# Substitutions in a nanobody against a molybdenum cofactor synthesis domain protein

The target was a molybdenum cofactor synthesis domain protein from Agaricomycetes incertae sedis.

Target sequence: MSFRVAVLTVSDTASKDARADKSGPLIRDLIQPHSFVVADSRIVPDNESVVKAVVATWCSSGNIDWIITTGGTGFGEHDRTPEAIKALLEREAPGLVHLLLSSSISHTPLAALSRPVAGSIGRTLVVTLPGSTKAVRENLTCLLESGILRLGQLIPDHSPRGVTVQ

Starting nanobody, numbered sequentially along its chain: QVQLQESGGGLVQAGGSLRLSCAASGTTDKNYVAGWYRQAPGKERELVAGISNLGITLYADSVKSRFTISRDNAKNTVYLQMNSLKPEDTAVYYCAAIPVTGEKDMYWGQGTQVTVSS

This is the structural model for those sequences.
Amino acid sequence: MSFRVAVLTVSDTASKDARADKSGPLIRDLIQPHSFVVADSRIVPDNESVVKAVVATWCSSGNIDWIITTGGTGFGEHDRTPEAIKALLEREAPGLVHLLLSSSISHTPLAALSRPVAGSIGRTLVVTLPGSTKAVRENLTCLLESGILRLGQLIPDHSPRGVTVQ
Amino acid sequence: QVQLQESGGGLVQAGGSLRLSCAASGTTDKNYVAGWYRQAPGKERELVAGISNLGITLYADSVKSRFTISRDNAKNTVYLQMNSLKPEDTAVYYCAAIPVTGEKDMYWGQGTQVTVSS
């Protein structure tokens, strides 16, 4: 299988009752038709240390190409996903953040309050999404339809080393 | 379903130029990412340049500033303009395409030989 995805739902509510996680299942449904394989999915509470531990474990496994998180990206006291992910990123991808924010803001100006991050940890791409199913659908559809992931898939080892975007 | 046909290869002296074309048929859908790869004898196939459905490009460092990838969506054709050619650019050049949505099926052309003499 060529492109393996891990999905992380960050939600206090869903960590207590998995049936409350509507965004994790939606992510799976949205990416499956594009030949992405959901290799693992987890639900964790809004806790910075827990988010870091799960993401670090997936990256160290060596078999996850893309981590998609949903939830914990606002300005609430417990919204710590951006801090957890930024602490792990080796290279930030602010262009992806810009793409996602621009799309989200075009749907609602309230998206300006979101704090998405994106980047790489080793060979693993990490992208954070807001928690709502509407925002998940809008952001993933934008990302998938842009062709950016497909353009990156032209590179044999998924690393941008030795290539330059113009 | 999608068929790719390369043209424009040949023999050229070092410092010269060639323009490769990759015509896509079997679909009028321009919603694909395309790339040019090359393979010299005894070497692995390597990416030379890529272009998205929106026109975003990338290049291998070995060809940056000398090669330009472009596309003409009306003709459903992708081009590789190769300038300042060197003997180390000698290879079979392959066009490839991946649909942006749906299954990740990589379609390949048959290849065209580029030979750069010193």

All structures and changes in binding described here came from computation, with none measured experimentally.

## 1. p.Thr101Asp and p.Gly102Leu

Together, the CDR3 substitutions p.Thr101Asp and p.Gly102Leu gave a far poorer predicted binder than the starting design, which remained the reference (the running best). Thr101 had rested against target His34, and the Gly102 backbone had hydrogen-bonded to target Arg150. The mutant could not be placed reliably, and neither substitution could be blamed individually.

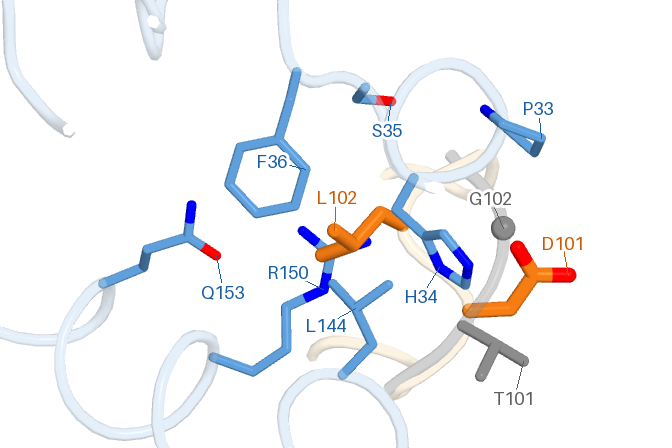
Overlay of p.Thr101Asp and p.Gly102Leu on the reference pose, with old side chains gray, new ones orange, and target residues, including His34 and Arg150, blue. Only one of the repeated predictions is pictured each time, with dashes for its possible hydrogen bonds; the text counts only contacts that most of the models share.

## 2. p.Leu54Phe and p.Glu103Asp

Combining p.Leu54Phe in CDR2 with p.Glu103Asp in CDR3 was predicted to diminish binding, and the pair was dropped. Leu54 had touched target Ser146, while Glu103 only grazed target Pro33, Ser35 and Arg150. With the mutant's binding mode uncertain, contacts could not show whether the bulkier ring or the shorter acid mattered.

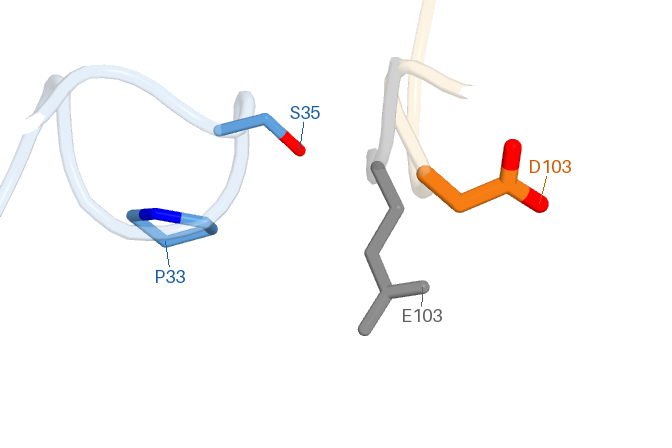
The p.Glu103Asp site, overlaid on the reference pose beside target Pro33 and Ser35.

## 3. p.Thr101Leu

With p.Thr101Leu in CDR3, the modelled interface improved. Leucine kept threonine's contact with target His34 and also reached target Leu144, while binder Lys104 gained packing against target Gln153. A longer, nonpolar side chain probably suited the hydrophobic surface of Leu144. This mutant became the reference.

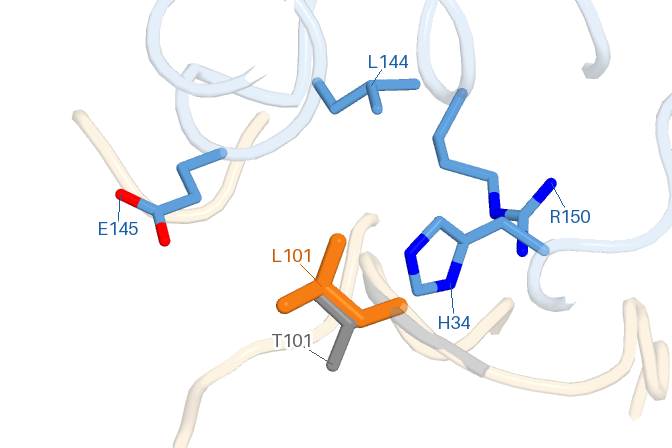
Close-up of p.Thr101Leu with target His34, Leu144, Glu145 and Arg150.

## 4. p.Pro99Leu

The CDR3 substitution p.Pro99Leu left predicted binding essentially unchanged and was not kept. Proline and leucine each hydrogen-bonded to target Arg150 through the backbone, which may explain why the side chain mattered little. New packing of binder Lys104 against target Ser35 brought no evident benefit.

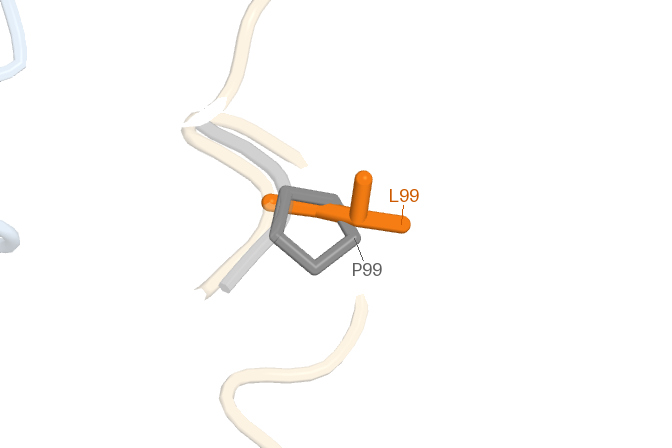
Close-up of p.Pro99Leu, with no target residue near enough to draw.

## 5. p.Asn53Lys and p.Glu103Tyr

When p.Asn53Lys in CDR2 accompanied p.Glu103Tyr in CDR3, the modelled interaction got much weaker. In the reference, which was retained, Asn53 hydrogen-bonded to the backbone of target Glu145, and Glu103 to target Ser35. Larger replacements might have disrupted either bond, but no dependable structure emerged to show this.

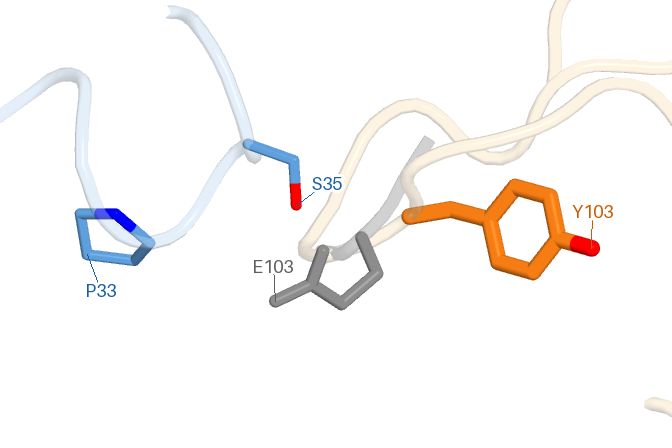
The p.Glu103Tyr site beside target Pro33 and Ser35.

## 6. p.Lys104Asn

In CDR3, p.Lys104Asn was expected to enhance affinity, and it joined Leu101 in the reference. Lysine's hydrogen bond to the backbone of target Met1 disappeared. Asparagine, however, kept the backbone bond to target Ser35 and the packing against target Gln153, while adding a backbone bond to Gln153 and packing against Ser35. The backbone of binder Gly102 also gained a bond to Ser35. The shorter, neutral side chain may have let the loop settle closer.

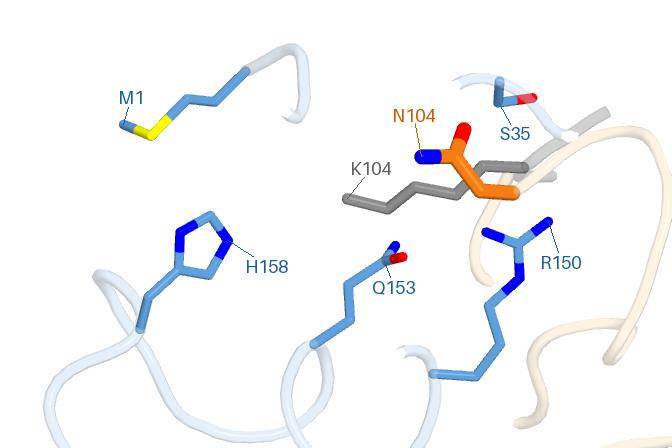
View of p.Lys104Asn among target Met1, Ser35, Arg150 and Gln153.

## 7. p.Gly102Glu

The modelled interface deteriorated with p.Gly102Glu in CDR3, so glycine stayed. Glutamate preserved the backbone hydrogen bonds to target His34 and Ser35 but lost the bond to target Arg150, and binder Leu58 lost contact with target Ile155. Placing an acid near arginine apparently did not compensate for disturbing the backbone.

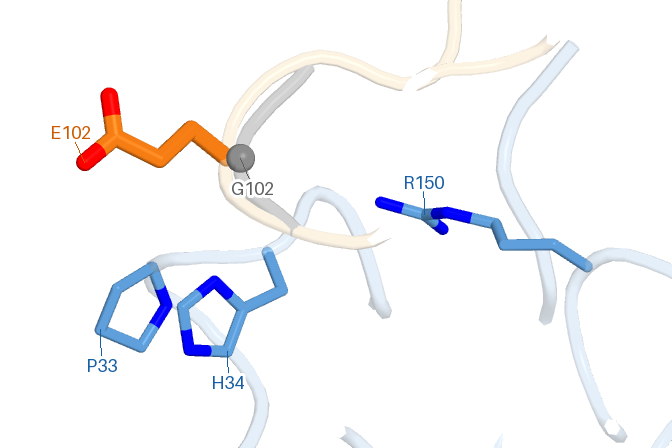
Close-up of p.Gly102Glu with target Pro33, His34 and Arg150.

## 8. p.Leu101Thr

The reversion p.Leu101Thr was predicted to diminish binding sharply, and leucine was retained. Threonine still touched target His34 but no longer reached target Leu144, and binder Leu58 parted from target Ile155. This supported the inference that hydrophobic reach mattered at this CDR3 position.

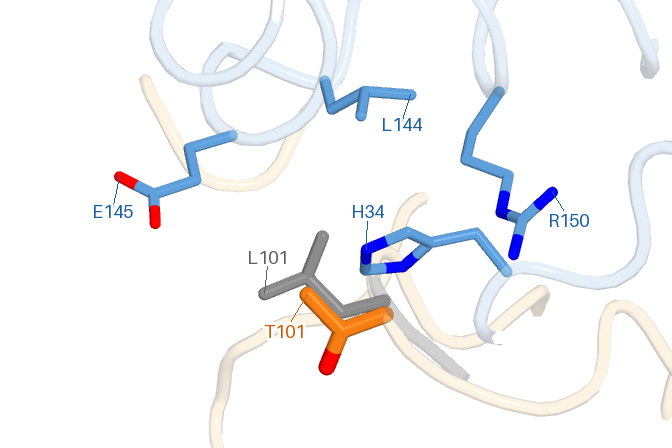
View of p.Leu101Thr with target His34, Leu144, Glu145 and Arg150.

## 9. p.Leu58Met

Expected affinity held about level with p.Leu58Met in CDR2, and the reference stood. Flexible methionine kept leucine's contacts with target Leu151, Ile155 and Val165 and added target Leu154 and Val163, while binder Glu103 gained a hydrogen bond to target Ser35. The extra contacts did not translate into an advantage, perhaps because leucine already covered this hydrophobic patch adequately.

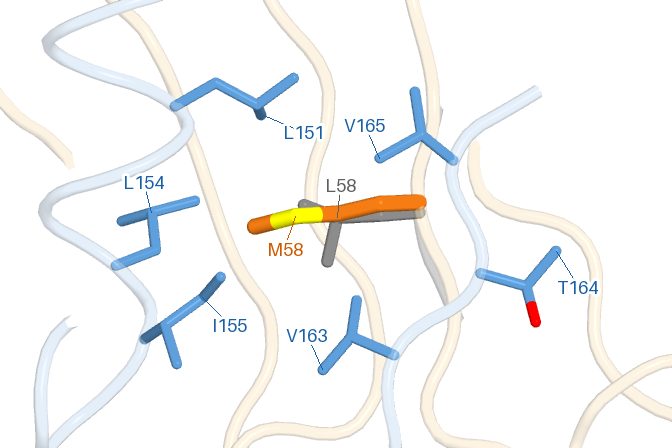
The p.Leu58Met site among target Leu151, Leu154, Ile155, Val163 and Val165.

## 10. p.Gly102Asp

The p.Gly102Asp mutant was a much poorer predicted binder and was discarded. Like glutamate, aspartate kept this CDR3 position's backbone bonds to target His34 and Ser35 but gave up the bond to target Arg150. Glycine can adopt backbone angles and fit spaces that other residues cannot, and either property might have mattered here.

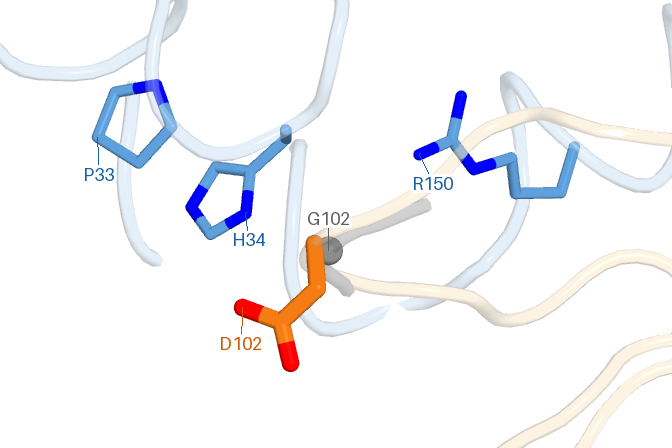
Close-up of p.Gly102Asp with target Pro33, His34 and Arg150.

## 11. p.Val33Phe and p.Asn104Tyr

Pairing p.Val33Phe in CDR1 with p.Asn104Tyr in CDR3 was expected to reduce affinity greatly, and neither was kept. Val33 had nestled against target Gly147, Arg150, Leu151 and Leu154, while Asn104 engaged target Ser35 and Gln153. Either aromatic ring could have crowded its site, although the mutant's placement was too uncertain to tell.

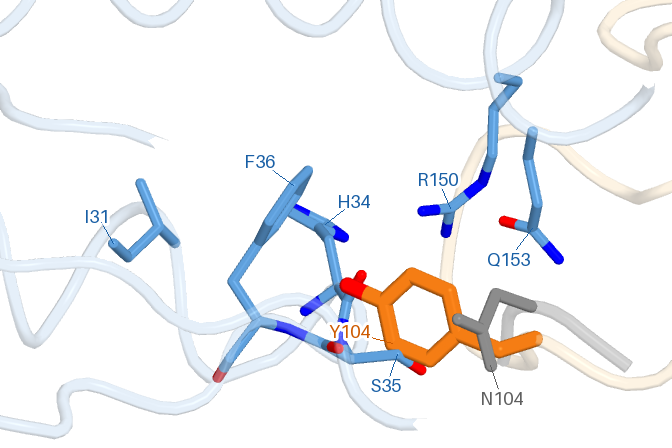
Overlay of p.Asn104Tyr on the reference pose, near target His34, Ser35, Arg150 and Gln153.

## 12. p.Pro99Tyr and p.Gly102Ser

With p.Pro99Tyr and p.Gly102Ser in CDR3, the modelled interaction became far weaker, leaving the reference in place. Tyr99 lost the backbone bond to target Arg150 and merely brushed it. Ser102 kept its own backbone bond to Arg150 but lost those to target His34 and Ser35. The loop's fit seemed disturbed, though the substitutions' effects could not be separated.

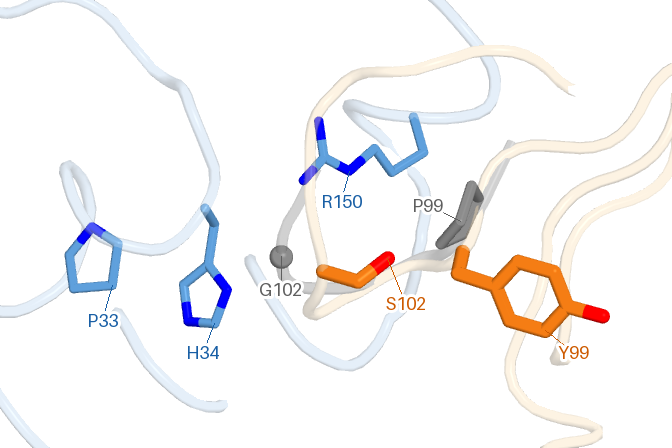
View of p.Pro99Tyr and p.Gly102Ser with target Pro33, His34 and Arg150.

## 13. p.Gly102Asn

After p.Gly102Asn, the modelled interface deteriorated severely, and glycine again stayed. The CDR3 backbone here still bonded to target His34 but released target Ser35 and Arg150. A new hydrogen bond from binder Asn104 to the backbone of target Met1 did not compensate. Since asparagine is neutral, negative charge alone could not explain this position's intolerance.

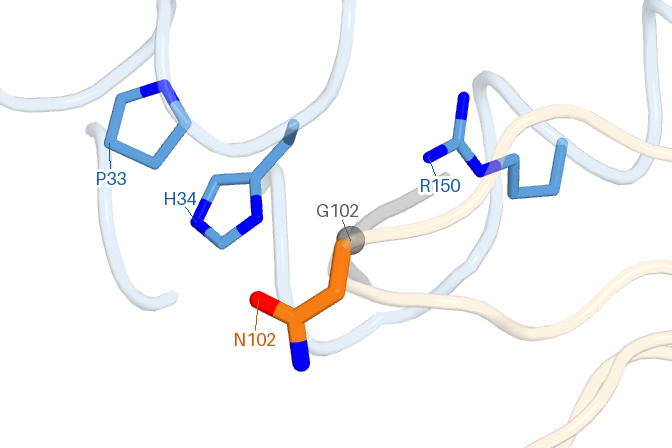
Close-up of p.Gly102Asn with target Pro33, His34 and Arg150.

## 14. p.Pro99Leu and p.Glu103Pro

The CDR3 pair p.Pro99Leu and p.Glu103Pro was predicted to boost binding, and both entered the reference. Leu99 kept the backbone bond to target Arg150. Pro103, like glutamate, scarcely met the target, and binder Gly102 lost its bond to target Ser35, so contacts did not explain the gain. Proline may have stiffened the loop favorably, but p.Pro99Leu had been neutral only in an earlier reference, so neither earned sole credit.

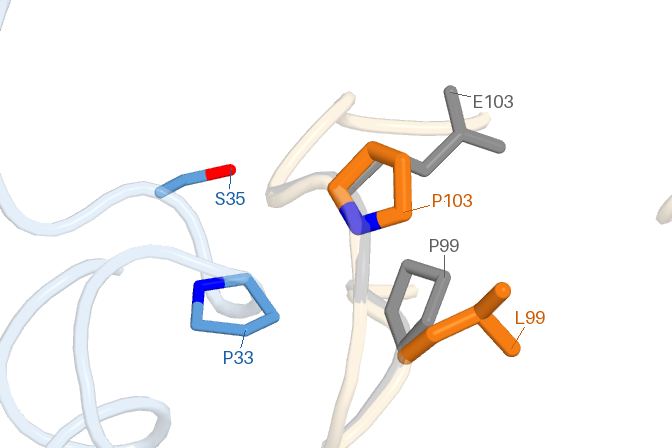
View of p.Pro99Leu and p.Glu103Pro with target Pro33 and Ser35.

## 15. p.Val33His and p.Pro103Tyr

Introducing p.Val33His in CDR1 and p.Pro103Tyr in CDR3 produced a far poorer predicted binder, which was set aside. No trustworthy arrangement of the complex emerged. Histidine may have been too large or polar for valine's site by target Leu151 and Leu154, or replacing the peripheral proline may have loosened the loop.

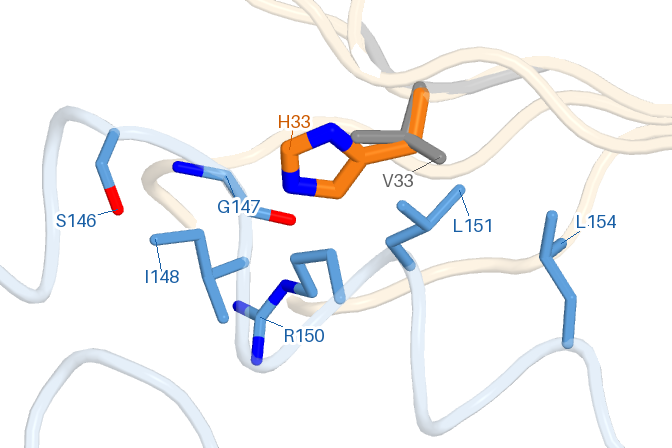
Overlay of p.Val33His on the reference pose, among target Gly147, Arg150, Leu151 and Leu154.

## 16. p.Gly102His

On its own, p.Gly102His was expected to reduce affinity steeply, and it was not adopted. Glycine's backbone had bonded to target His34 and Arg150, whereas the mutant could not be positioned with confidence. The result again suggested that this part of CDR3 accommodated side chains poorly.

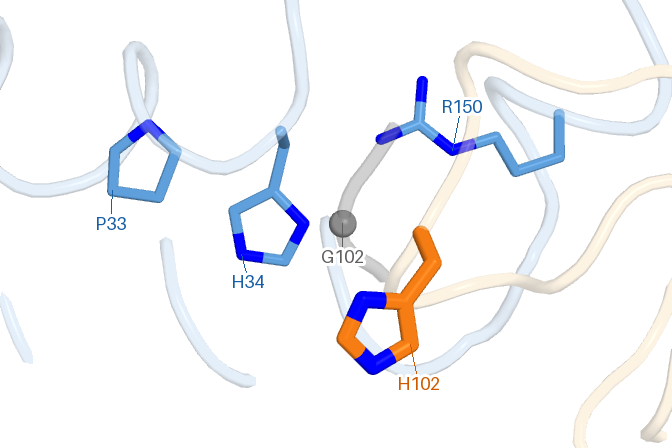
The p.Gly102His site, overlaid on the reference pose near target Pro33, His34 and Arg150.

## 17. p.Ile98Val

The modelled interaction was about as strong with p.Ile98Val in CDR3, and isoleucine remained. The smaller valine kept contact with target Arg150 but lost target Gln153 and Leu154. Gains elsewhere may have offset this: binder Tyr37 packed against Leu154, and binder Gly102 and Asn104 formed backbone bonds to target Ser35 and Gln153, respectively.

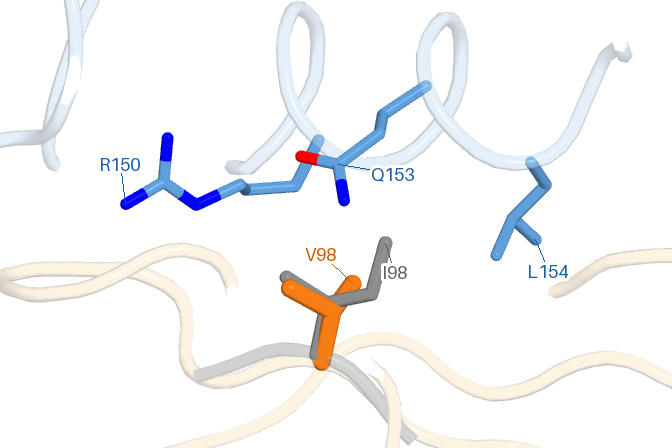
Close-up of p.Ile98Val with target Arg150, Gln153 and Leu154.

## What the predictions favored

The best design was mutant 14, carrying p.Pro99Leu, p.Thr101Leu, p.Glu103Pro and p.Lys104Asn. It was a far better predicted binder than the starting nanobody, with a confidently modelled interface.

Final sequence: QVQLQESGGGLVQAGGSLRLSCAASGTTDKNYVAGWYRQAPGKERELVAGISNLGITLYADSVKSRFTISRDNAKNTVYLQMNSLKPEDTAVYYCAAILVLGPNDMYWGQGTQVTVSS

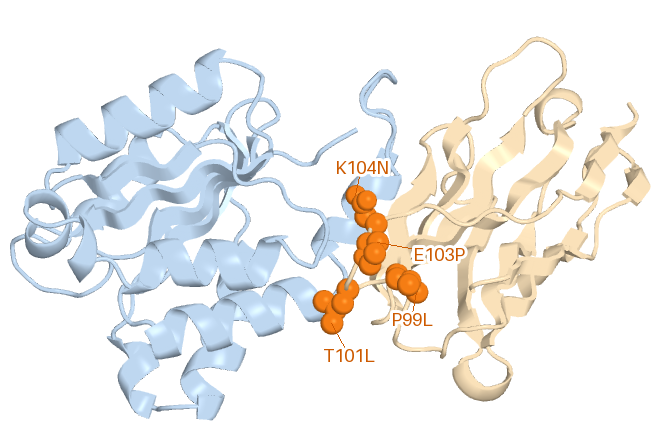
The whole final complex, with the target pale blue, the binder pale orange and the substituted side chains as orange spheres.

The predictions favored nonpolar cover for target Leu151, Leu154 and Ile155, supplied by binder Val33, Leu47, Ile56, Leu58 and Ile98. Methionine was tolerated at 58 and valine at 98. Binder Thr57, Tyr59 and Asp61, never varied, paired backbone to backbone with target Gln166, Thr164 and Gly162.

In CDR3, the models preferred leucine at 101, reaching target Leu144, glycine at 102, and compact, neutral asparagine at 104 beside target Ser35, with Leu99 and Pro103 as a pair. Backbone hydrogen bonds from this loop held target His34, Ser35 and Arg150.

The predictions argued most clearly against adding a side chain at binder position 102 or returning to threonine at 101. Rings at 33 and tyrosine at 99, 103 or 104 also looked risky, as did Lys53 and Phe54, although these appeared only in double mutants.